# Designing an antibody Fv against a Paenibacillus thioredoxin family protein

Target: MRLLKFYQENCAPCKSVDTFLKNNDVEFQDIHAFDQAHLSAAYAIGSVPTLILLNDDGNEVGRSIGFKPEEIKALVSQFLI

Starting Fv (heavy chain H: and light chain L:, each numbered sequentially): VH: QVQLVQSGAEVKKPGASVKVSCKASGYTSKQNRIHWVRQAPGQGLEWIGKINTRTDETHFNQKFEDRATLTVDRSTSTVYMELSSLRSEDTAVYYCAKRELFGLAYWGQGTTVTVSS VL: DIQMTQSPSSLSASVGDRVTITCRTSGNIYNDLAWYQQKPGKAPKLLIYNADELEDAVPSRFSGSGSGTDYTLTISSLQPEDFATYYCQHSWSSEWTFGGGTKVEIK

The predicted pose of the binder on its target:
């Protein structure tokens, strides 16, 4: 599985998600939502931050929008095992 | 599954350095961090810091930042914690631990470091 | 940085008693709290993570509760093997902190 984090500059909740994931030892790939607009379109990203959990086939199996610690923990739990 | 095996006990003089090893074996998760925690005699647990074994990135408790060094030898799956400028207050059992989900699920057996003059 | 206060520092109880241990933080840690048991001469053992989730193979008499800045470990019916020191720990910030510990002595 892979975890994608869609973000942009000057985004306080994006920084909160970034810090939260790093403090919890969670690996992720940063995707700039504007610079990589084709990925934002492919995953229907309407706001940042958005976390997308992908299976090994590259298919989305879950997402979390905004800074929601309990939702983020639930999303990443299967990724961390 | 995961096992953490630490090096043996050390006796050091004040001002010396000590290097403790922690060899990881078994299945590894997506979390690539090894944490270090110490416990002085009759005292509580004190977090020292962590290293990302994939990237070498480290973070430390501010108390140890100037004296502690964490390194990894990926060829042997071994992490090293070095503590310099030892004092008697550094006498403790030193543990390595590995995170699984949101807790330190796997612990080494501990390494006793004694600093005496 | 986040300060942790664990209480009591020690307690004595009888087999079968309900035991509660508390951990308070200086700021909201959003349930990023774990509980550990440590017996003399042994490494700590993880009991609870995410404030209320029981680690695999931990007896169901152990439970965690709380939110925000106030967290509790409960042993519903103390057993002789529960004689140990218990620690809370947060992982909310980049610098992790353990509580001071609670020594549980069996009468």
């Amino acid at each position: 599985m892979r975890l994608l984090k869609f973000y942009q500059e000057n985004c306080a909740p994006c920084k909160s998600v970034d810090t939260f994931l790093k403090n919890n030892d969670v690996e992720f790939q940063d995707i700039h939502a504007f610079d990589q607009a084709h990925l934002s379109a492919a995953y229907a990203i309407g706001s940042v931050p958005t976390l997308i959990l992908l299976n090994d086939d590259g298919n989305e199996v879950g997402r979390s929008i905004g800074f929601k610690p309990e939702e983020i923990k639930a999303l990443v739990s299967q990724f961390l095992i | 599954q995961v096992q953490l095996v630490q090096s043996g006990a050390e006796v050091k003089k004040p001002g010396a350095s000590v290097k403790v090893s922690c060899k990881a074996s078994g299945y590894t998760s997506k979390q690539n961090r090894i944490h270090w925690v110490r416990q002085a005699p009759g005292q509580g647990l004190e977090w020292i810091g962590k290293i990302n074994t994939r990237t070498d990135e480290t973070h430390f408790n501010q108390k140890f930042e100037d004296r502690a060094t964490l390194t990894v030898d990926r060829s042997t799956s071994t992490v090293y914690m070095e503590l310099s400028s030892l004092r008697s207050e550094d006498t403790a059992v030193y543990y390595c631990a590995k995170r699984e989900l949101f807790g330190l699920a796997y612990w080494g057996q501990g390494t006793t470091v004694t600093v005496s003059s | 940085d986040i300060q942790m206060t664990q209480s009591p520092s020690s307690l004595s109880a009888s087999v079968g008693d309900r035991v509660t241990i508390t951990c308070r933080t200086s700021g909201n840690i959003y349930n990023d709290l774990a509980w550990y048991q440590q017996k003399p001469g042994k490494a700590p053992k993880l009991l609870i993570y995410n404030a209320d989730e029981l680690e695999d193979a931990v007896p169901s008499r152990f439970s965690g509760s709380g939110s925000g800045t106030d967290y509790t470990l409960t042993i519903s019916s103390l057993q002789p093997e529960d004689f140990a020191t218990y620690y809370c720990q947060h992982s909310w910030s980049s610098e992790w902190t353990f509580g001071g510990g609670t020594k549980v002595e069996i009468k």

All structures and binding outcomes here are predictions, drawn from computer-modelled interfaces rather than measurements.

## H:Asn32Ser

Would the H:Asn32Ser mutant be predicted to bind less well than the incumbent, the best design so far? Yes, less well. In CDR-H1, H:Asn32 only grazes target Glu27, and the serine mutant cannot be placed reliably on the target. So faint a contact does not explain the loss.

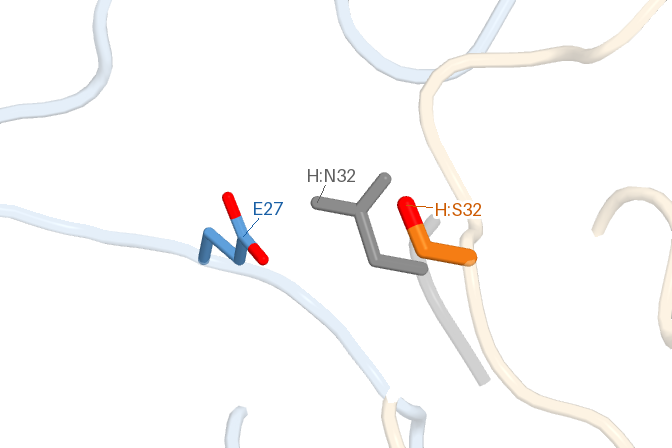
H:Asn32Ser near target Glu27, with the old side chain gray, the new one orange and target residues blue. Dashes in these pictures mark polar contacts in a single prediction; only those that persist from model to model count as bonds in the text.

## H:Gln31Glu and L:Asn31Gly

Do H:Gln31Glu and L:Asn31Gly improve predicted recognition? No, it worsens. H:Gln31 hydrogen-bonds to the backbone of target Asn24 and packs against Asp25 and Leu80, while L:Asn31 bonds to target Glu70 and Lys73. The mutant's pose is uncertain. Glutamate may be repelled by Asp25, and glycine has no side chain to offer, but their effects cannot be separated.

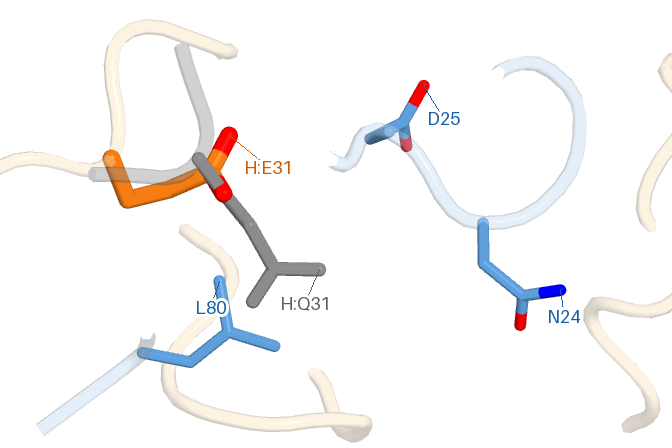
H:Gln31Glu with target Asn24, Asp25 and Leu80.

## H:Arg99Tyr

Is H:Arg99Tyr a change I'd expect to regret ordering? Probably; predicted binding gets worse. From CDR-H3, H:Arg99 forms a salt bridge with target Asp25 and hydrogen-bonds to Asn23 and Asn24. No dependable pose emerges with tyrosine, which presumably cannot replace arginine's charge and spread of hydrogen-bond donors.

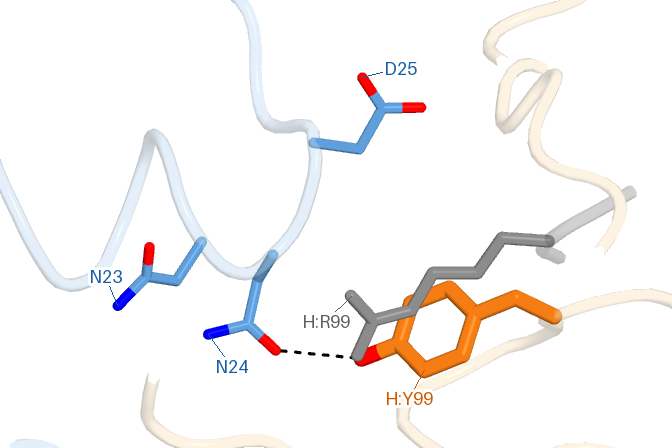
H:Arg99Tyr with target Asn23, Asn24 and Asp25.

## H:Arg99Lys and H:Phe102Leu

Which way do H:Arg99Lys and H:Phe102Leu shift predicted affinity? Downward. Lysine keeps the charge that pairs with target Asp25 but lacks arginine's forked tip. Leucine replaces a CDR-H3 ring that rests against target Asn24, Lys73 and Leu80. The binding geometry is unresolved, and either change could be responsible.

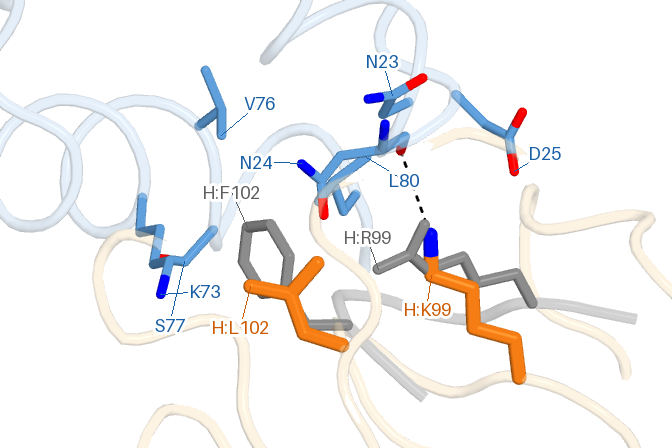
H:Arg99Lys and H:Phe102Leu with target Asn23, Asn24, Asp25, Lys73 and Leu80.

## H:Phe102Leu

Would H:Phe102Leu alone loosen the modelled grip? Yes, it would. The mutant again has no trustworthy placement. Leucine is hydrophobic too, but may be too small to cover the surface the ring does. This change could account for the preceding loss, leaving the effect of H:Arg99Lys unknown.

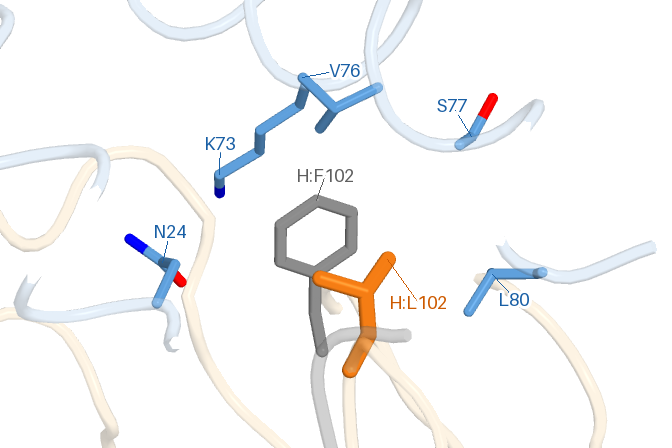
H:Phe102Leu with target Asn24, Lys73 and Leu80.

## H:Arg33Glu and H:Arg99Met

Do H:Arg33Glu and H:Arg99Met give better predicted affinity than the incumbent has? No, poorer. Both arginines form salt bridges with target Asp25, and H:Arg33 in CDR-H1 also pairs with Glu27. The mutant finds no convincing pose. Glutamate beside these acids probably causes repulsion, and methionine cannot form a salt bridge, though neither is tested alone.

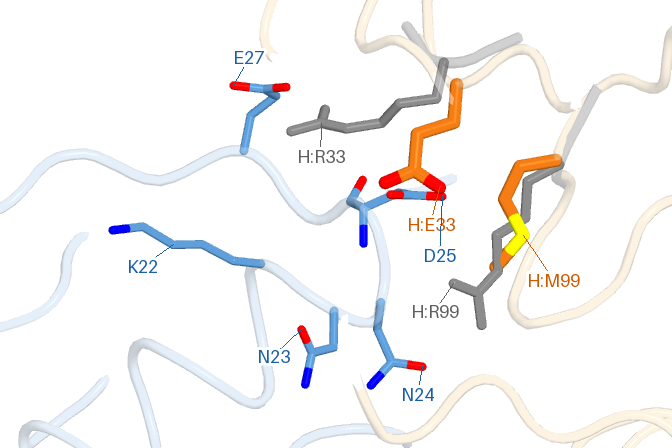
H:Arg33Glu and H:Arg99Met, laid onto the earlier design's pose, with target Asp25 and Glu27.

## L:Trp96Leu

Would the L:Trp96Leu mutant be expected to bind less well than the incumbent? No, far better, and it becomes the incumbent. In CDR-L3, L:Trp96 only brushes target Asn23 and Asp25, and leucine makes no lasting contact.

The differences lie elsewhere. H:Lys30, H:Arg33 and H:Lys50 gain hydrogen bonds to the target backbone at Phe79, Asp25 and Lys22, respectively. H:Arg99 loses its bond to the Asn24 backbone, H:Phe102 leaves Leu80, and L:Asn31 releases Glu70. Removing the bulky ring may let neighboring loops settle more favorably.

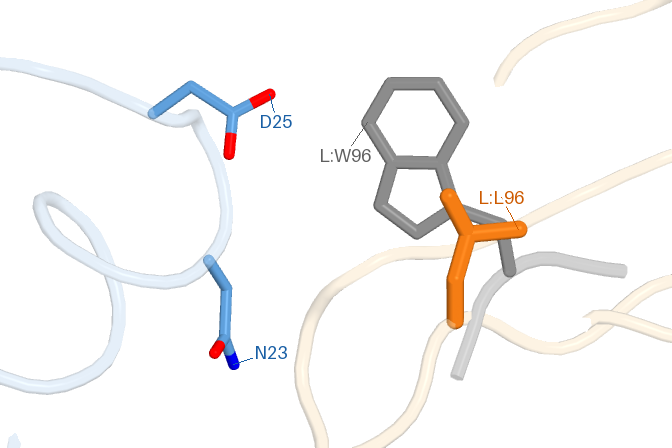
L:Trp96Leu with target Asn23 and Asp25.

## H:Ser29Val and H:Lys50Arg

Do H:Ser29Val and H:Lys50Arg improve modelled recognition? No, it worsens sharply. H:Ser29 has no persistent target contact, whereas H:Lys50 in CDR-H2 pairs with target Asp25 and bonds to the Lys22 backbone. The mutant's placement is unreliable. Arginine's larger tip may not fit, or valine may disturb CDR-H1.

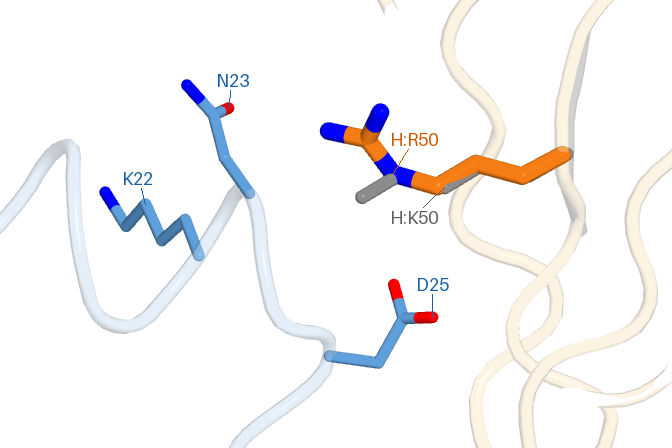
H:Lys50Arg, laid onto the earlier design's pose, with target Lys22, Asn23 and Asp25.

## H:Ser29Glu and L:Ser94Arg

Would I expect to regret ordering H:Ser29Glu with L:Ser94Arg? Probably; predicted binding gets much worse. H:Ser29 makes no regular contact, and L:Ser94 in CDR-L3 now just skims target Asn23. No clear pose emerges. Both changes add bulk and charge, but the contacts do not explain the drop.

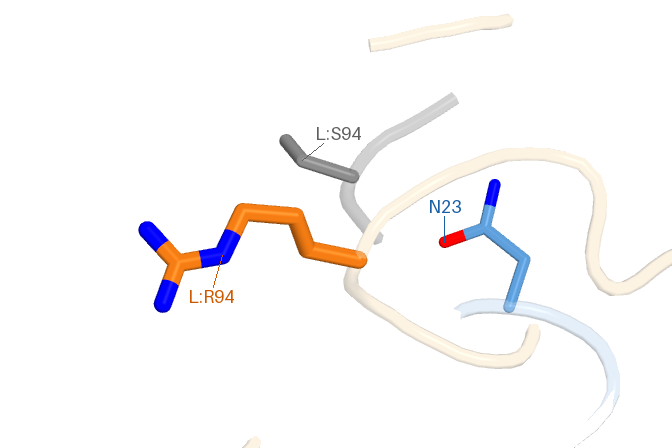
L:Ser94Arg beside target Asn23.

## H:Lys30Phe

In which direction does H:Lys30Phe move predicted affinity? Downward. In CDR-H1, H:Lys30 packs against target Phe79 and hydrogen-bonds to its backbone. Phenylalanine keeps the packing and makes a backbone-to-backbone bond with target Glu27, but loses the bond to Phe79.

CDR-H3 gains packing on target Val76, Ser77 and Leu80, while H:Gln31 loses Leu80, H:Phe102 loses Phe20 and L:Tyr30 loses Phe67. Lysine seems better suited because it can both pack and donate a hydrogen bond.

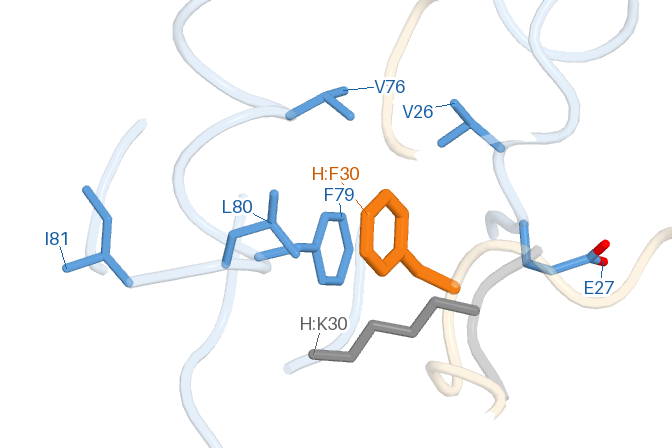
H:Lys30Phe with target Glu27, Phe79 and Leu80.

## H:Gln31Lys

Would H:Gln31Lys weaken the predicted grip? Yes, greatly. Glutamine bonds to the target Asn24 backbone and lies against Asp25 and Leu80; with lysine, the pose is in doubt. Despite the nearby acid, this spot appears to suit a neutral amide, consistent with the earlier mutant carrying glutamate here.

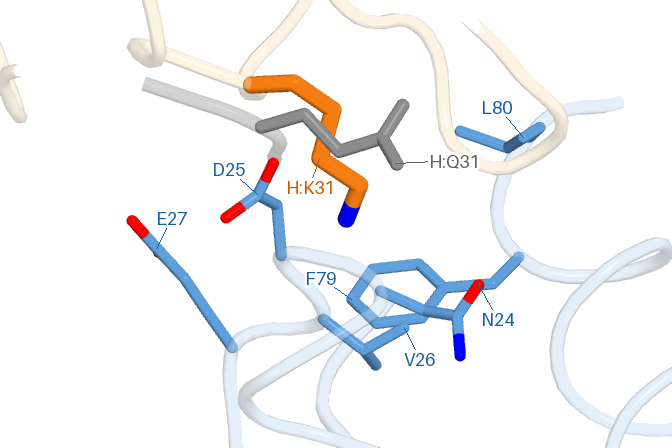
H:Gln31Lys with target Asn24, Asp25 and Leu80.

## H:Phe102Leu with L:Leu96 in place

Does H:Phe102Leu give better predicted affinity on the present incumbent? No, far poorer. The ring now packs against target Phe20, Asn24, Lys73 and Val76, and leucine again yields no credible pose. A broad aromatic face seems to matter in both backgrounds.

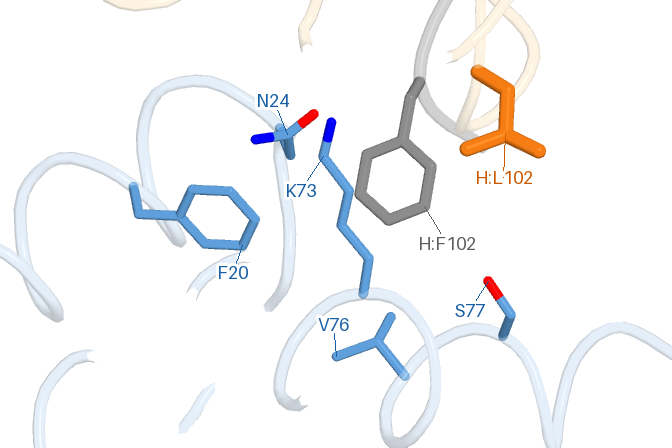
H:Phe102Leu with target Phe20, Asn24, Lys73 and Val76.

## H:Asn52Tyr

Would the H:Asn52Tyr mutant be predicted to bind less well than the incumbent? Yes, much less well. H:Asn52 in CDR-H2 hydrogen-bonds to target Glu27, while the mutant's position is uncertain. Tyrosine can donate a hydrogen bond too, but its long ring probably overshoots or crowds the site.

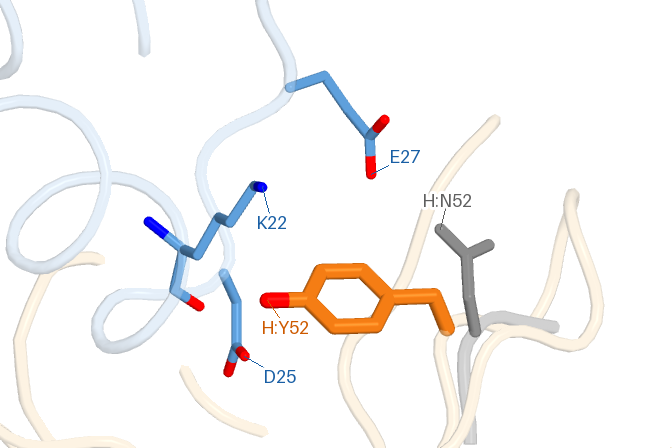
H:Asn52Tyr, laid onto the earlier design's pose, with target Lys22, Asp25 and Glu27.

## H:Asn32Asp and L:Ser91His

Do H:Asn32Asp and L:Ser91His enhance computed recognition? No, it deteriorates badly. H:Asn32 lightly touches target Glu27, and L:Ser91 in CDR-L3 has a backbone hydrogen bond with target Asn23. The mutant cannot be positioned with confidence. Aspartate may repel Glu27, histidine may crowd Asn23, or both.

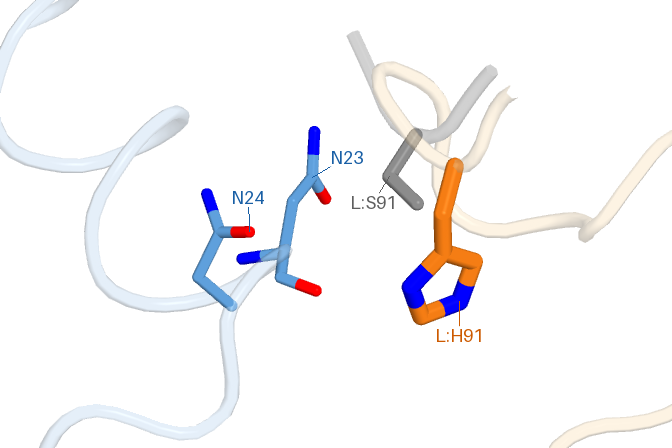
L:Ser91His with target Asn23 and Asn24.

## H:Phe102Lys

Is H:Phe102Lys an order I'd expect to regret? Probably; predicted binding falls steeply. The ring that packs on target Phe20 and Val76 gives way to a flexible, charged chain, and no reliable pose remains. Like leucine, lysine lacks a flat face, and it may also repel target Lys73.

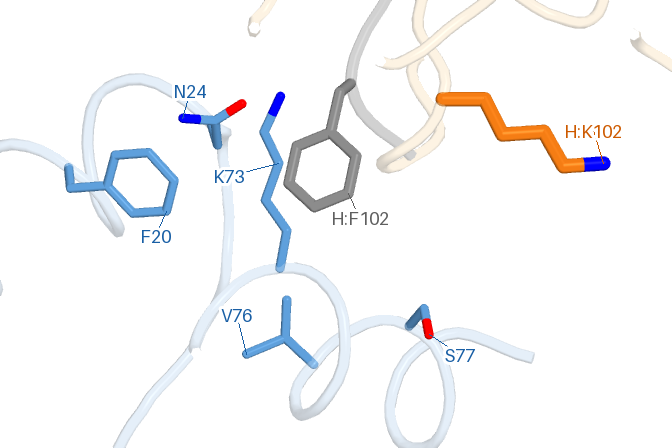
H:Phe102Lys with target Phe20, Lys73 and Val76.

## L:Asn50Tyr

Which way does L:Asn50Tyr shift expected affinity? Strongly upward, making this mutant the incumbent. In CDR-L2, L:Asn50 only packs against target Lys73. Tyrosine keeps that contact, reaches Phe20 and hydrogen-bonds to Glu70. A ring tipped with a hydroxyl seems well matched to this mixed hydrophobic and charged surface.

Nearby, L:Asn31 regains its bond to target Glu70 and L:Glu53 forms a salt bridge with Lys73, although L:Tyr30 loses its backbone bond with Lys73.

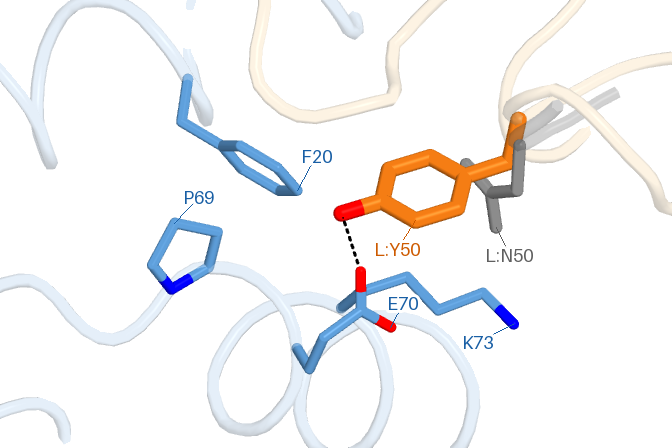
L:Asn50Tyr with target Phe20, Glu70 and Lys73.

## H:Arg33Val and L:Asp32Asn

Would H:Arg33Val and L:Asp32Asn loosen the modelled grip? No, it tightens, and both changes are kept. H:Val33 still packs on target Asp25 but gives up arginine's salt bridge with Glu27. In CDR-L1, L:Asn32 retains the aspartate's hydrogen bond to target Asn24.

L:Tyr50 gains packing on target Glu70, and L:Trp92 gains a backbone bond with Asn23. Neither change can be credited alone, but arginine at H:33 is evidently dispensable in this pairing, perhaps because H:Arg54 also pairs with Glu27.

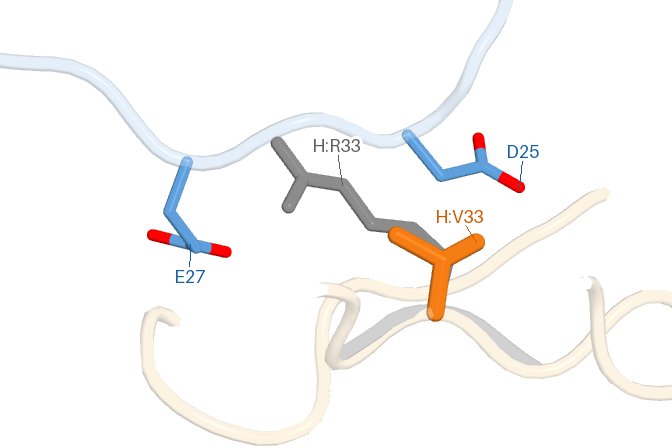
H:Arg33Val with target Asp25 and Glu27.

## What the predictions favor

The best design carries H:Arg33Val, L:Asp32Asn, L:Asn50Tyr and L:Trp96Leu. It is predicted to bind far better than the starting Fv, with a confidently modelled interface.

Its sequence: VH: QVQLVQSGAEVKKPGASVKVSCKASGYTSKQNVIHWVRQAPGQGLEWIGKINTRTDETHFNQKFEDRATLTVDRSTSTVYMELSSLRSEDTAVYYCAKRELFGLAYWGQGTTVTVSS VL: DIQMTQSPSSLSASVGDRVTITCRTSGNIYNNLAWYQQKPGKAPKLLIYYADELEDAVPSRFSGSGSGTDYTLTISSLQPEDFATYYCQHSWSSELTFGGGTKVEIK

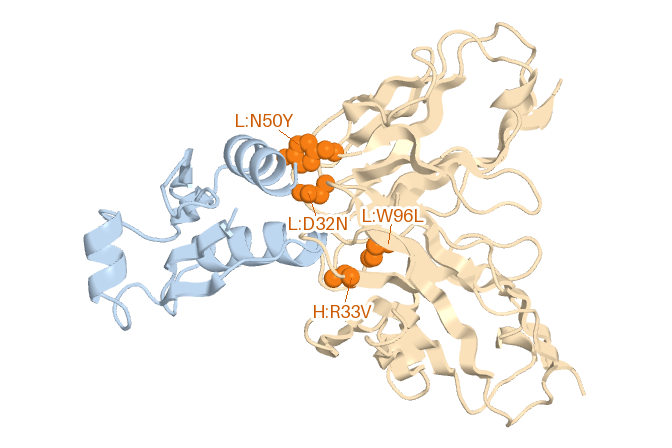
The final complex, with the target pale blue, the binder pale orange and side chains that differ from the start as orange spheres.

Around the target's acidic loop, the predictions favor well-placed positive charges and hydrogen-bond donors: H:Arg99, H:Lys50 and H:His35 for Asp25, and H:Arg54, H:Asn52 and H:Asn32 for Glu27. Neutral amides at H:31 and L:32 suit target Asn24, while H:Lys30 both packs on and bonds to Phe79.

On the target's helical surface, they favor aromatic rings. H:Phe102, L:Tyr50 and L:Trp92 all meet Phe20, with the tyrosine also engaging Glu70 and Lys73, and L:Glu53 countering that lysine's charge. At L:96, which scarcely meets the target, leucine is preferred to tryptophan.

The predictions argue against losing the ring at H:102, putting aromatics at H:30, H:52 or H:99, shortening H:Asn32 to serine, or placing lysine at H:31. Adding acids near target Asp25 and Glu27 also looks unfavorable, although that evidence comes only from paired changes.